# Mutations in a minibinder against a Clostridiales DUF5655 protein

The starting design, an 83-residue helical minibinder, lay with its first two helices against the strands and loops of a DUF5655 domain-containing protein from a Clostridiales bacterium. All structures and effects on binding were computed, and none was tested experimentally.

Target: MDLAFAELDFFRDGQDKLPIYLALRADFTALAPGCEVRVHKTSISFSAPRPFVYVGFPFRKNYKGWPDRHLVISFNADGPREHPQVVQSTFIRNKLYTIHAVVPYPGELDPELLGMVRFSLHYRNPSGGKT

Starting binder: QNPFGVPVSELLNEDFQFAMEVLEQYMKSMEEEEEDEEDFDKFVDSLGKYTSPAMKKLLKQMKDKGLSAKQMFEELQRLREQQ

Predicted structure:
């Protein structure tokens, strides 16, 4: 699991959150082997070939009840999602929502939440062969 | 400057970060798809639900004036720099 310089640089002012990112990166690259990891200004995207999950710093400091050290993941769904870590489901268009979840730990992602990311992967990247 | 009738002083800094991130993800999720005006209006409402009343009003006024998601993102960036 070799990090690119851009990934390390993304965390230059949030180094305490890097362990959370490393665990997420491991989960997402295992979920989609060979996915493209791209660093943007405010997020890191995982694409296979279309983006299926984003990792970013918290965009709302007033998420009550969450530890200060956390990251936010964003991914797509066909409707709203309910889970203790899901803080937002935003309508995009008919049968397309963006789900935002808080990840305050540097270990394996909650299995239900990882299942939602897996749904996003296949929903955004349906294979032509349906393997 | 107050081009959309919302004083910049009423806008919260965390709402700029949030709205800009959601707009960017919207654009990436839509890619080359054509926007349906009704769906875009619902998106703006859905985004605004998670922001202060001032930001919600600004987003709606930008949409009502015909700004695209990209134009809304750029305008929010410009307004943020005035804070």
């Amino acid at each position: 699991m070799d990090l690119a310089f851009a990934e390390l640089d993304f965390f230059r002012d949030g180094q305490d959150k890097l362990p959370i990112y490393l665990a997420l990166r491991a989960d997402f690259t295992a979920l989609a082997p060979g996915c493209e990891v791209r660093v943007h200004k405010t997020s890191i995207s995982f694409s296979a070939p279309r983006p299926f999950v984003y990792v970013g710093f918290p965009f709302r400091k007033n998420y009550k009840g969450w530890p200060d050290r956390h990251l936010v993941i964003s991914f797509n769904a066909d409707g709203p999602r309910e889970h203790p870590q899901v803080v937002q489901s935003t309508f995009i268009r008919n049968k397309l929502y963006t789900i935002h979840a808080v990840v305050p730990y540097p270990g394996e992602l909650d299995p239900e939440l990882l299942g939602m990311v897996r749904f996003s992967l296949h929903y955004r990247n349906p294979s032509g062969g349906k393997t | 400057q107050n081009p959309f009738g919302v004083p910049v002083s009423e806008l919260l800094n965390e709402d700029f970060q949030f709205a800009m991130e959601v707009l960017e993800q919207y654009m990436k999720s839509m890619e080359e798809e054509e926007e349906d005006e009704e769906d875009f209006d619902k998106f703006v409402d859905s985004l605004g639900k998670y922001t202060s009343p001032a930001m919600k009003k600004l987003l709606k006024q930008m949409k009502d004036k015909g700004l695209s998601a990209k134009q809304m993102f750029e305008e929010l960036q410009r307004l943020r720099e005035q804070q």

Helix 1 reached target T42, Y54, F59 and R60, while helix 2 followed the target strand from Q88 to R93. Between them, binder E33 formed a salt bridge with target R93. Each variant was compared with its parent, the best design up to that point.

## T51E

Binder T51 only grazed target R60. With glutamate there, predicted affinity was unchanged. E51 formed a salt bridge with that arginine, but exposed ion pairs often barely repay the cost of displacing water.

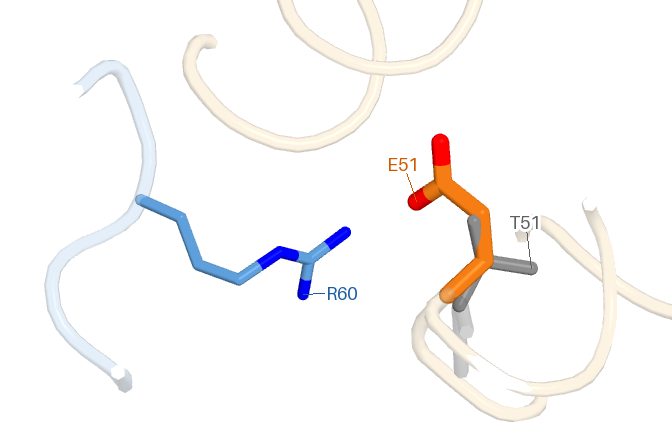
T51E beside target R60, with the old side chain gray, the new one orange and target residues blue. Here and below, any dashes link polar atoms that lie close in one sampled model; the discussion ignores those that don't recur across predictions.

## M30G/Y50N

Binder M30 packed against target I92 and R93, and Y50 contacted target R60, Q88 and S89. The predicted effect was neutral. G30 gave up its packing and N50 lost the S89 hydrogen bond, perhaps offset by new contacts from binder Q25 and Y26.

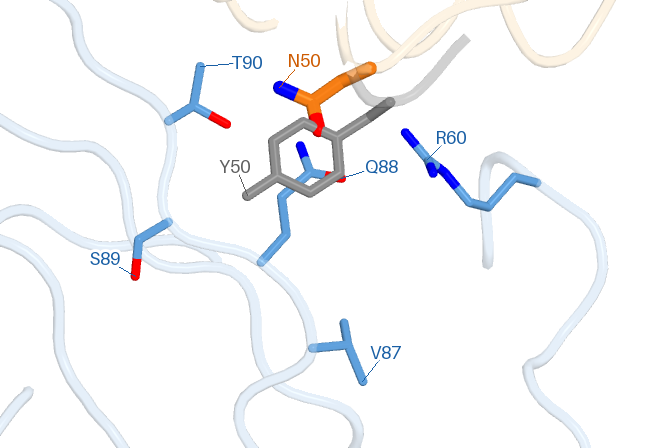
Y50N with target R60, Q88, S89 and T90.

## E14I/E33I/S46A/L47M

Binder E14 brushed target F59 and K61, and L47 brushed target T90. E33 paired with target R93, and S46 hydrogen-bonded to the target F91 backbone. Predicted affinity was lower, and the variant could not be placed reliably on the target. Removing two polar partners may have contributed.

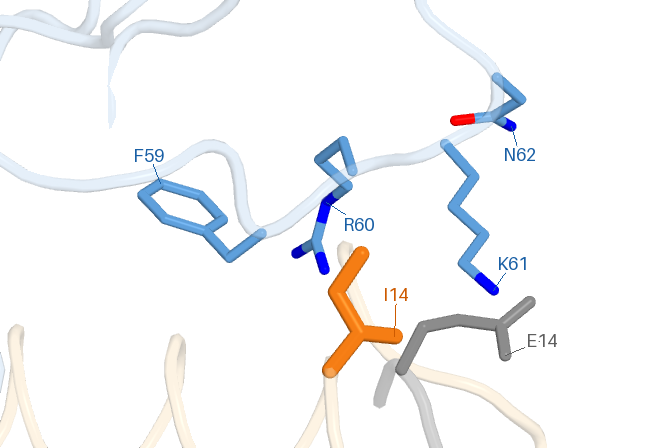
E14I near target F59, R60 and K61.

## E14Y/F18I/E31V/D39T

Binder E14 and E31 made only glancing contacts, F18 lay against target F59, R60 and Q88, and D39 against target F91 and R93. Predicted affinity held steady. Y14 packed on target F59 and R60, possibly compensating for the smaller I18, while T39 kept the aspartate's packing.

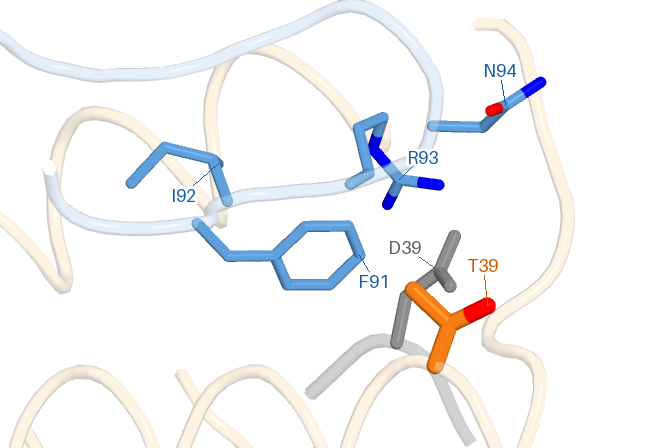
D39T beside target F91, I92, R93 and N94.

## E21M

Binder E21 hydrogen-bonded to target T42. Methionine gave much higher predicted affinity, and this variant became the parent. M21 packed against target T42, binder E24 took over the hydrogen bond, and binder Q25 settled against target Y54. A flexible nonpolar side chain probably avoided the cost of partly burying a charge near target F57 and F59.

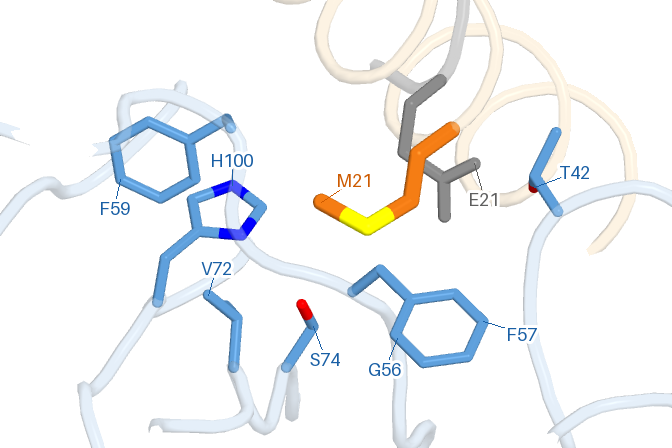
E21M among target T42, F57, F59, S74 and H100.

## E33L/F43M

Binder E33 now bridged target R93 and R124, and F43 packed on target T90 and I92. The predicted effect was strongly negative. Both salt bridges vanished and M43 retained only I92. The binder also shifted, losing the target T42 contacts of M21 and E24. Either mutation could have loosened its seating.

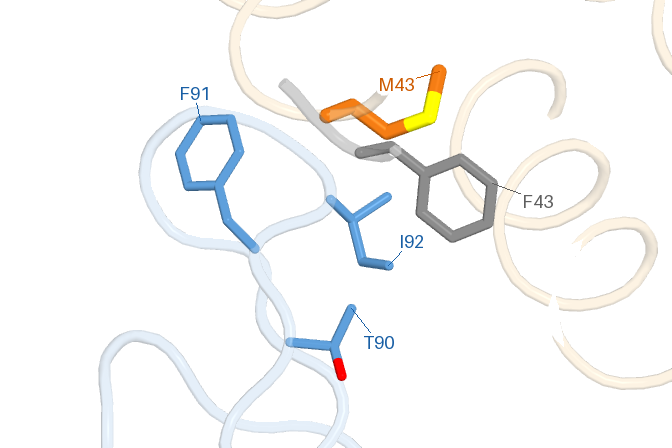
F43M against target T90, F91 and I92.

## Y50Q/Q77E

Binder Y50 packed on target Q88 and bonded to target R60 through its backbone, while Q77, in helix 4, barely reached target K41. Predicted affinity was higher, making this the new parent. Q50 added hydrogen bonds to target Q88, T90 and the S89 backbone, and E77 formed a salt bridge with target K41. Both plausibly helped, since an amide can donate and accept hydrogen bonds and an acid complements lysine.

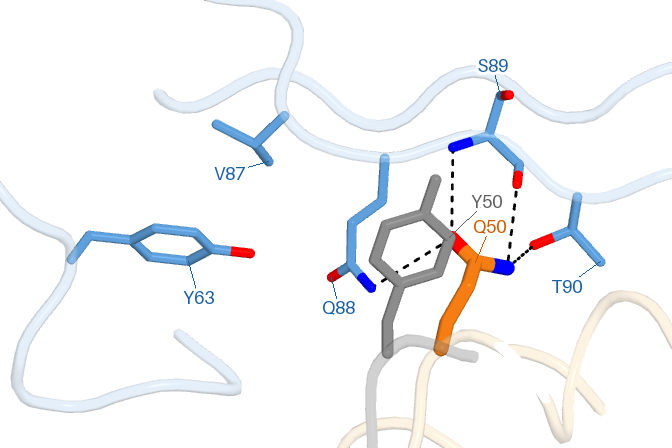
Y50Q with target V87, Q88, S89 and T90.

## K28D/S29M/K42R/S46D

Binder K28 lay on target H40 and Y54, and S29 hydrogen-bonded to target Y54 and R124. Binder K42 and S46 both contacted target F91. The predicted effect was positive, and all four mutations were carried forward.

M29 spread across target Y54, N76, I92 and T98, filling space that serine could not. D28 paired with target R38 and hydrogen-bonded to target Y54. R42 gained a hydrogen bond to target Y97, and D46 preserved the bond to the target F91 backbone. Added packing and better charge matching were likely explanations, although no mutation was tried alone.

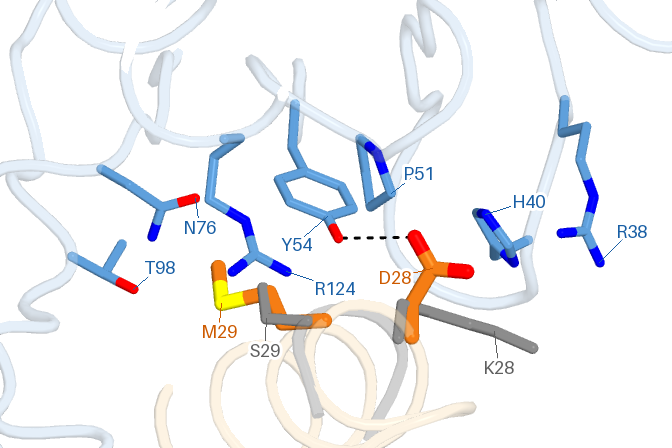
S29M and K28D with target R38, Y54, N76, T98 and R124.

## Q17R/E24Y/R42M/E77Y

Binder Q17 touched target F59, and E24 hydrogen-bonded along the target K41–S43 backbone. Binder R42 bonded to target Y97, and E77 paired with target K41. This variant had lower predicted affinity. Y24 contacted only target H40, M42 lost its hydrogen bond and Y77 its salt bridge. Packing apparently could not replace these polar links.

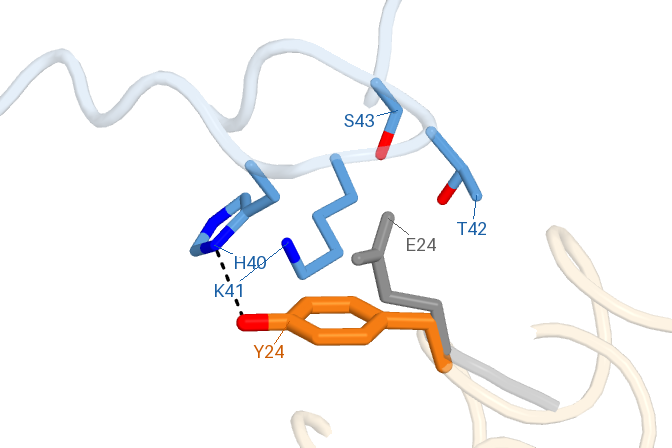
E24Y at the loop of target H40, K41, T42 and S43.

## M20F/D28E/D39L/Q50R

Binder M20 skimmed target T42, and D28 engaged target R38 and Y54. D39 bonded to the target N94 backbone, and Q50 to target Q88. Predicted affinity was far lower. E28 kept the salt bridge but lost the hydrogen bond to target Y54, L39 hardly reached the target, and R50 lost the bond to target Q88. Those losses, together with added positive charge near target R60, may have been responsible.

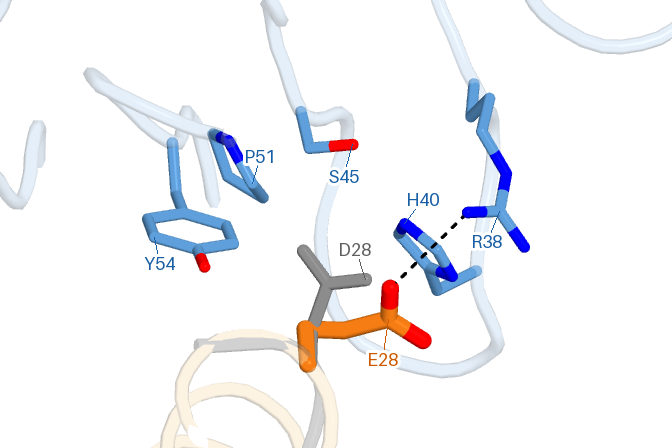
D28E with target R38, H40, P51 and Y54.

## D41N

Binder D41 had no stable contact with the target. Removing its charge left predicted affinity unchanged, and N41 likewise stayed clear of the interface.

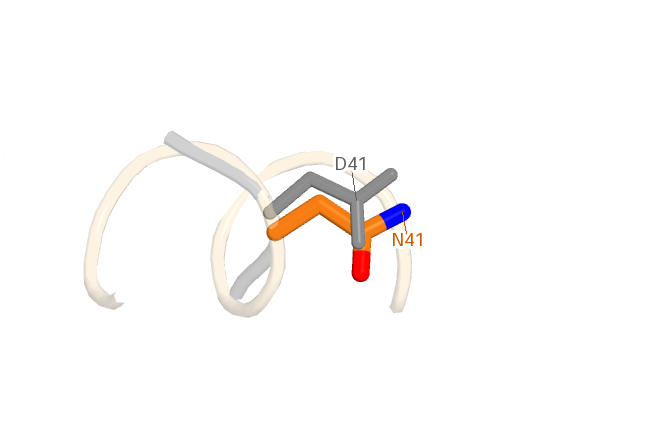
D41N, with no target residue close enough to draw.

## Q17K/E81K

Binder Q17 rested on target F59, whereas E81 had no regular partner. The predicted effect was neutral. K17 kept the packing, presumably through its hydrocarbon stem, and K81 remained out of contact.

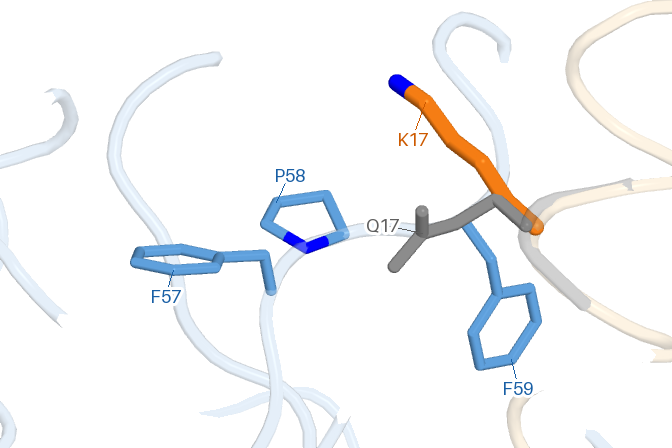
Q17K beside target F57, P58 and F59.

## F18Y/E33R

Binder F18 packed on target F59 and Q88, and E33 paired with target R93 and R124. Together the mutations had a negative predicted effect. Y18 gained a hydrogen bond to target T90, but R33 approached target R50 and R93. Replacing attraction with repulsion was the likelier cause.

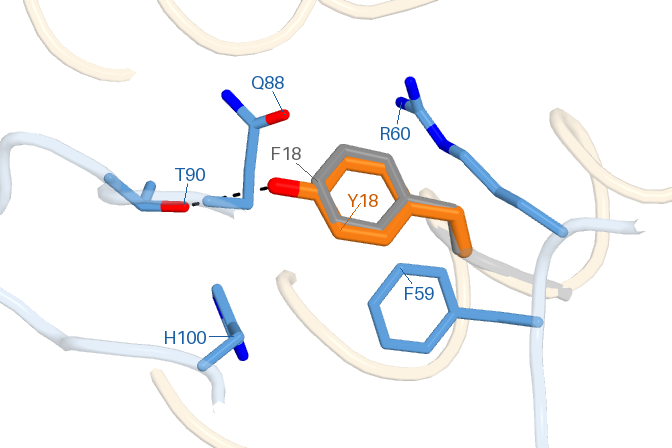
F18Y among target F59, R60, Q88 and T90.

## Q17K/D41N

Binder Q17 lay against target F59, and D41 lay outside the interface. Predicted affinity matched the parent's. K17 again preserved the packing, and a new contact between binder E14 and target R60 brought no evident benefit.

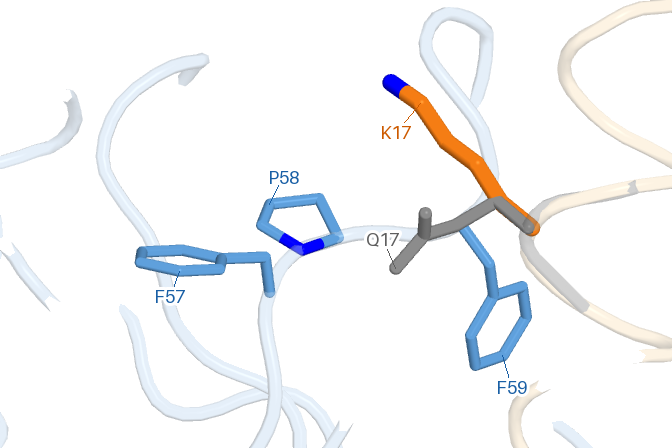
Q17K with target F57, P58 and F59.

## L23I/K49N

Neither binder L23 nor K49 consistently touched the target. No change in affinity was predicted, in keeping with both replacements also staying out of contact.

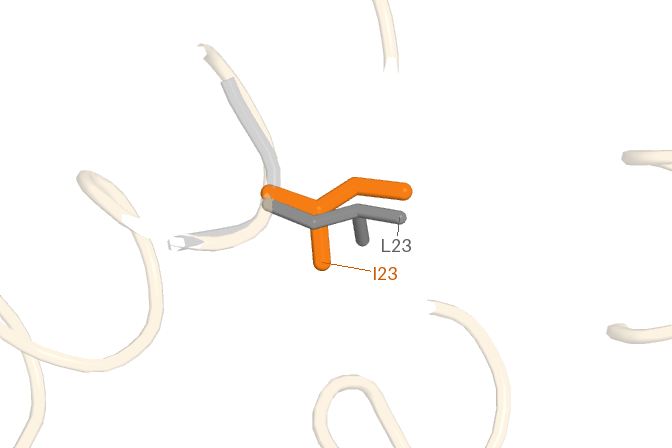
L23I, with no target residue within drawing range.

## Q25E/E33L

Binder Q25 hydrogen-bonded to target S43 and packed on target Y54, while E33 held its two salt bridges. Predicted affinity came out lower. E25 switched its hydrogen bond to target S74, and L33 only brushed the arginines. The lost salt bridges were a plausible cause, although Q25E may have contributed.

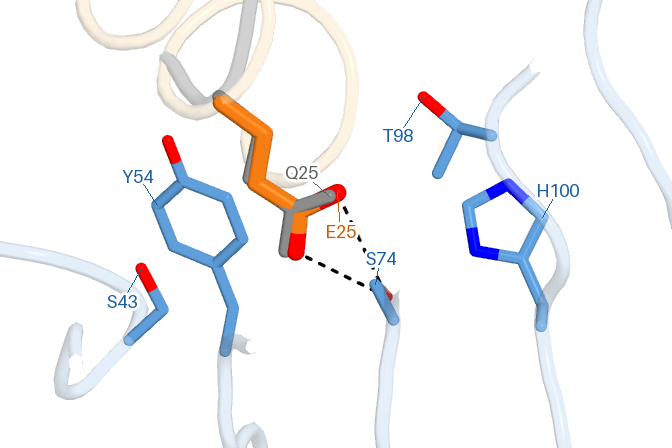
Q25E among target S43, Y54, S74, T98 and H100.

## K49N

Binder K49, in helix 2, lacked a steady target partner. Mutated alone, it had a neutral predicted effect, and the asparagine found no partner either.

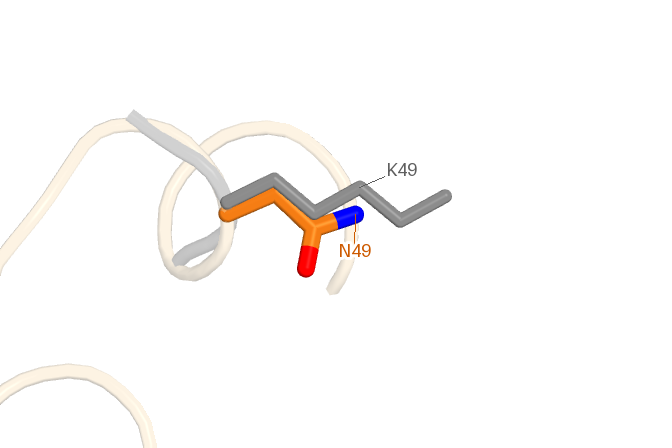
K49N, with no target residue near enough to show.

## E31K

Binder E31 lightly touched target R38. Reversing its charge left predicted affinity about the same. K31 sat near that arginine and binder D28 lost its salt bridge to it, suggesting that this ion pair contributed little.

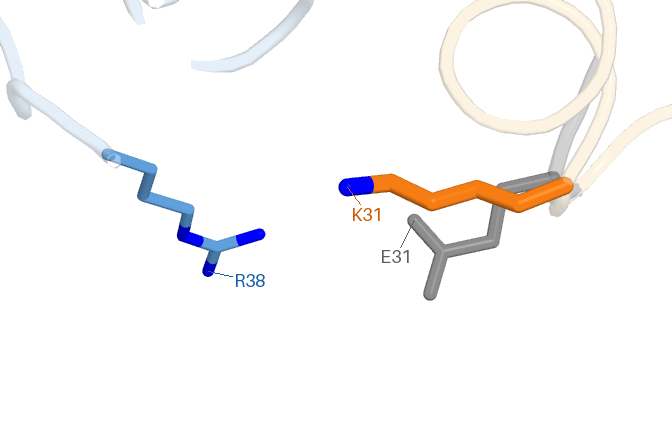
E31K beside target R38.

## What the target wants from a binder

The best design carried E21M/K28D/S29M/K42R/S46D/Y50Q/Q77E. Its predicted affinity was much higher than that of the starting design, and its interface was modeled with confidence.

Final binder: QNPFGVPVSELLNEDFQFAMMVLEQYMDMMEEEEEDEEDFDRFVDDLGKQTSPAMKKLLKQMKDKGLSAKQMFEELERLREQQ

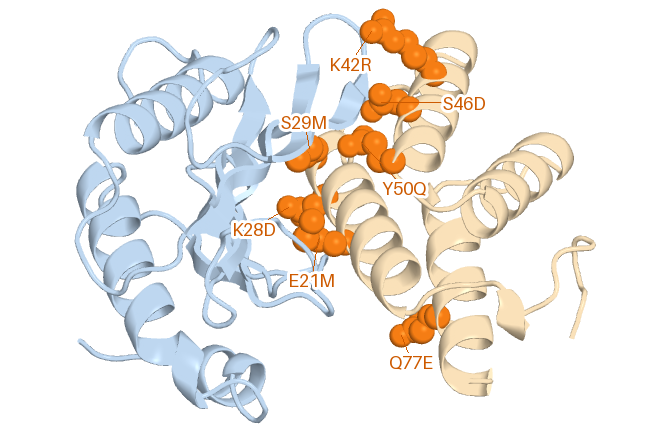
The final complex, with the target pale blue, the binder pale orange and the mutated side chains as orange spheres.

The predictions favored nonpolar packing along both main helices. Methionine at binder position 21, finally resting on target F59, was the only gain traced to a single mutation. Binder M29 covered target Y54 and I92, and binder F43 lay along target T90–I92.

Around this packing, they favored acids at binder position 24 for the target K41–S43 backbone, 33 for target R93 and R124, and 77 for target K41. Hydrogen bonds came from binder D28 to target Y54, R42 to target Y97, D39 and D46 to the target backbone, and Q50 to target Q88 and S89. These preferences rested on combined mutations and were less certain.

The most consistent warning concerned binder E33, since every variant replacing it with a nonpolar or basic residue had lower predicted affinity. The predictions also argued against glutamate at position 21 and, more tentatively, against trading hydrogen-bonding side chains for greasy or bulky ones. Binder positions 17, 23, 31, 41, 49, 51 and 81 tolerated change without predicted benefit.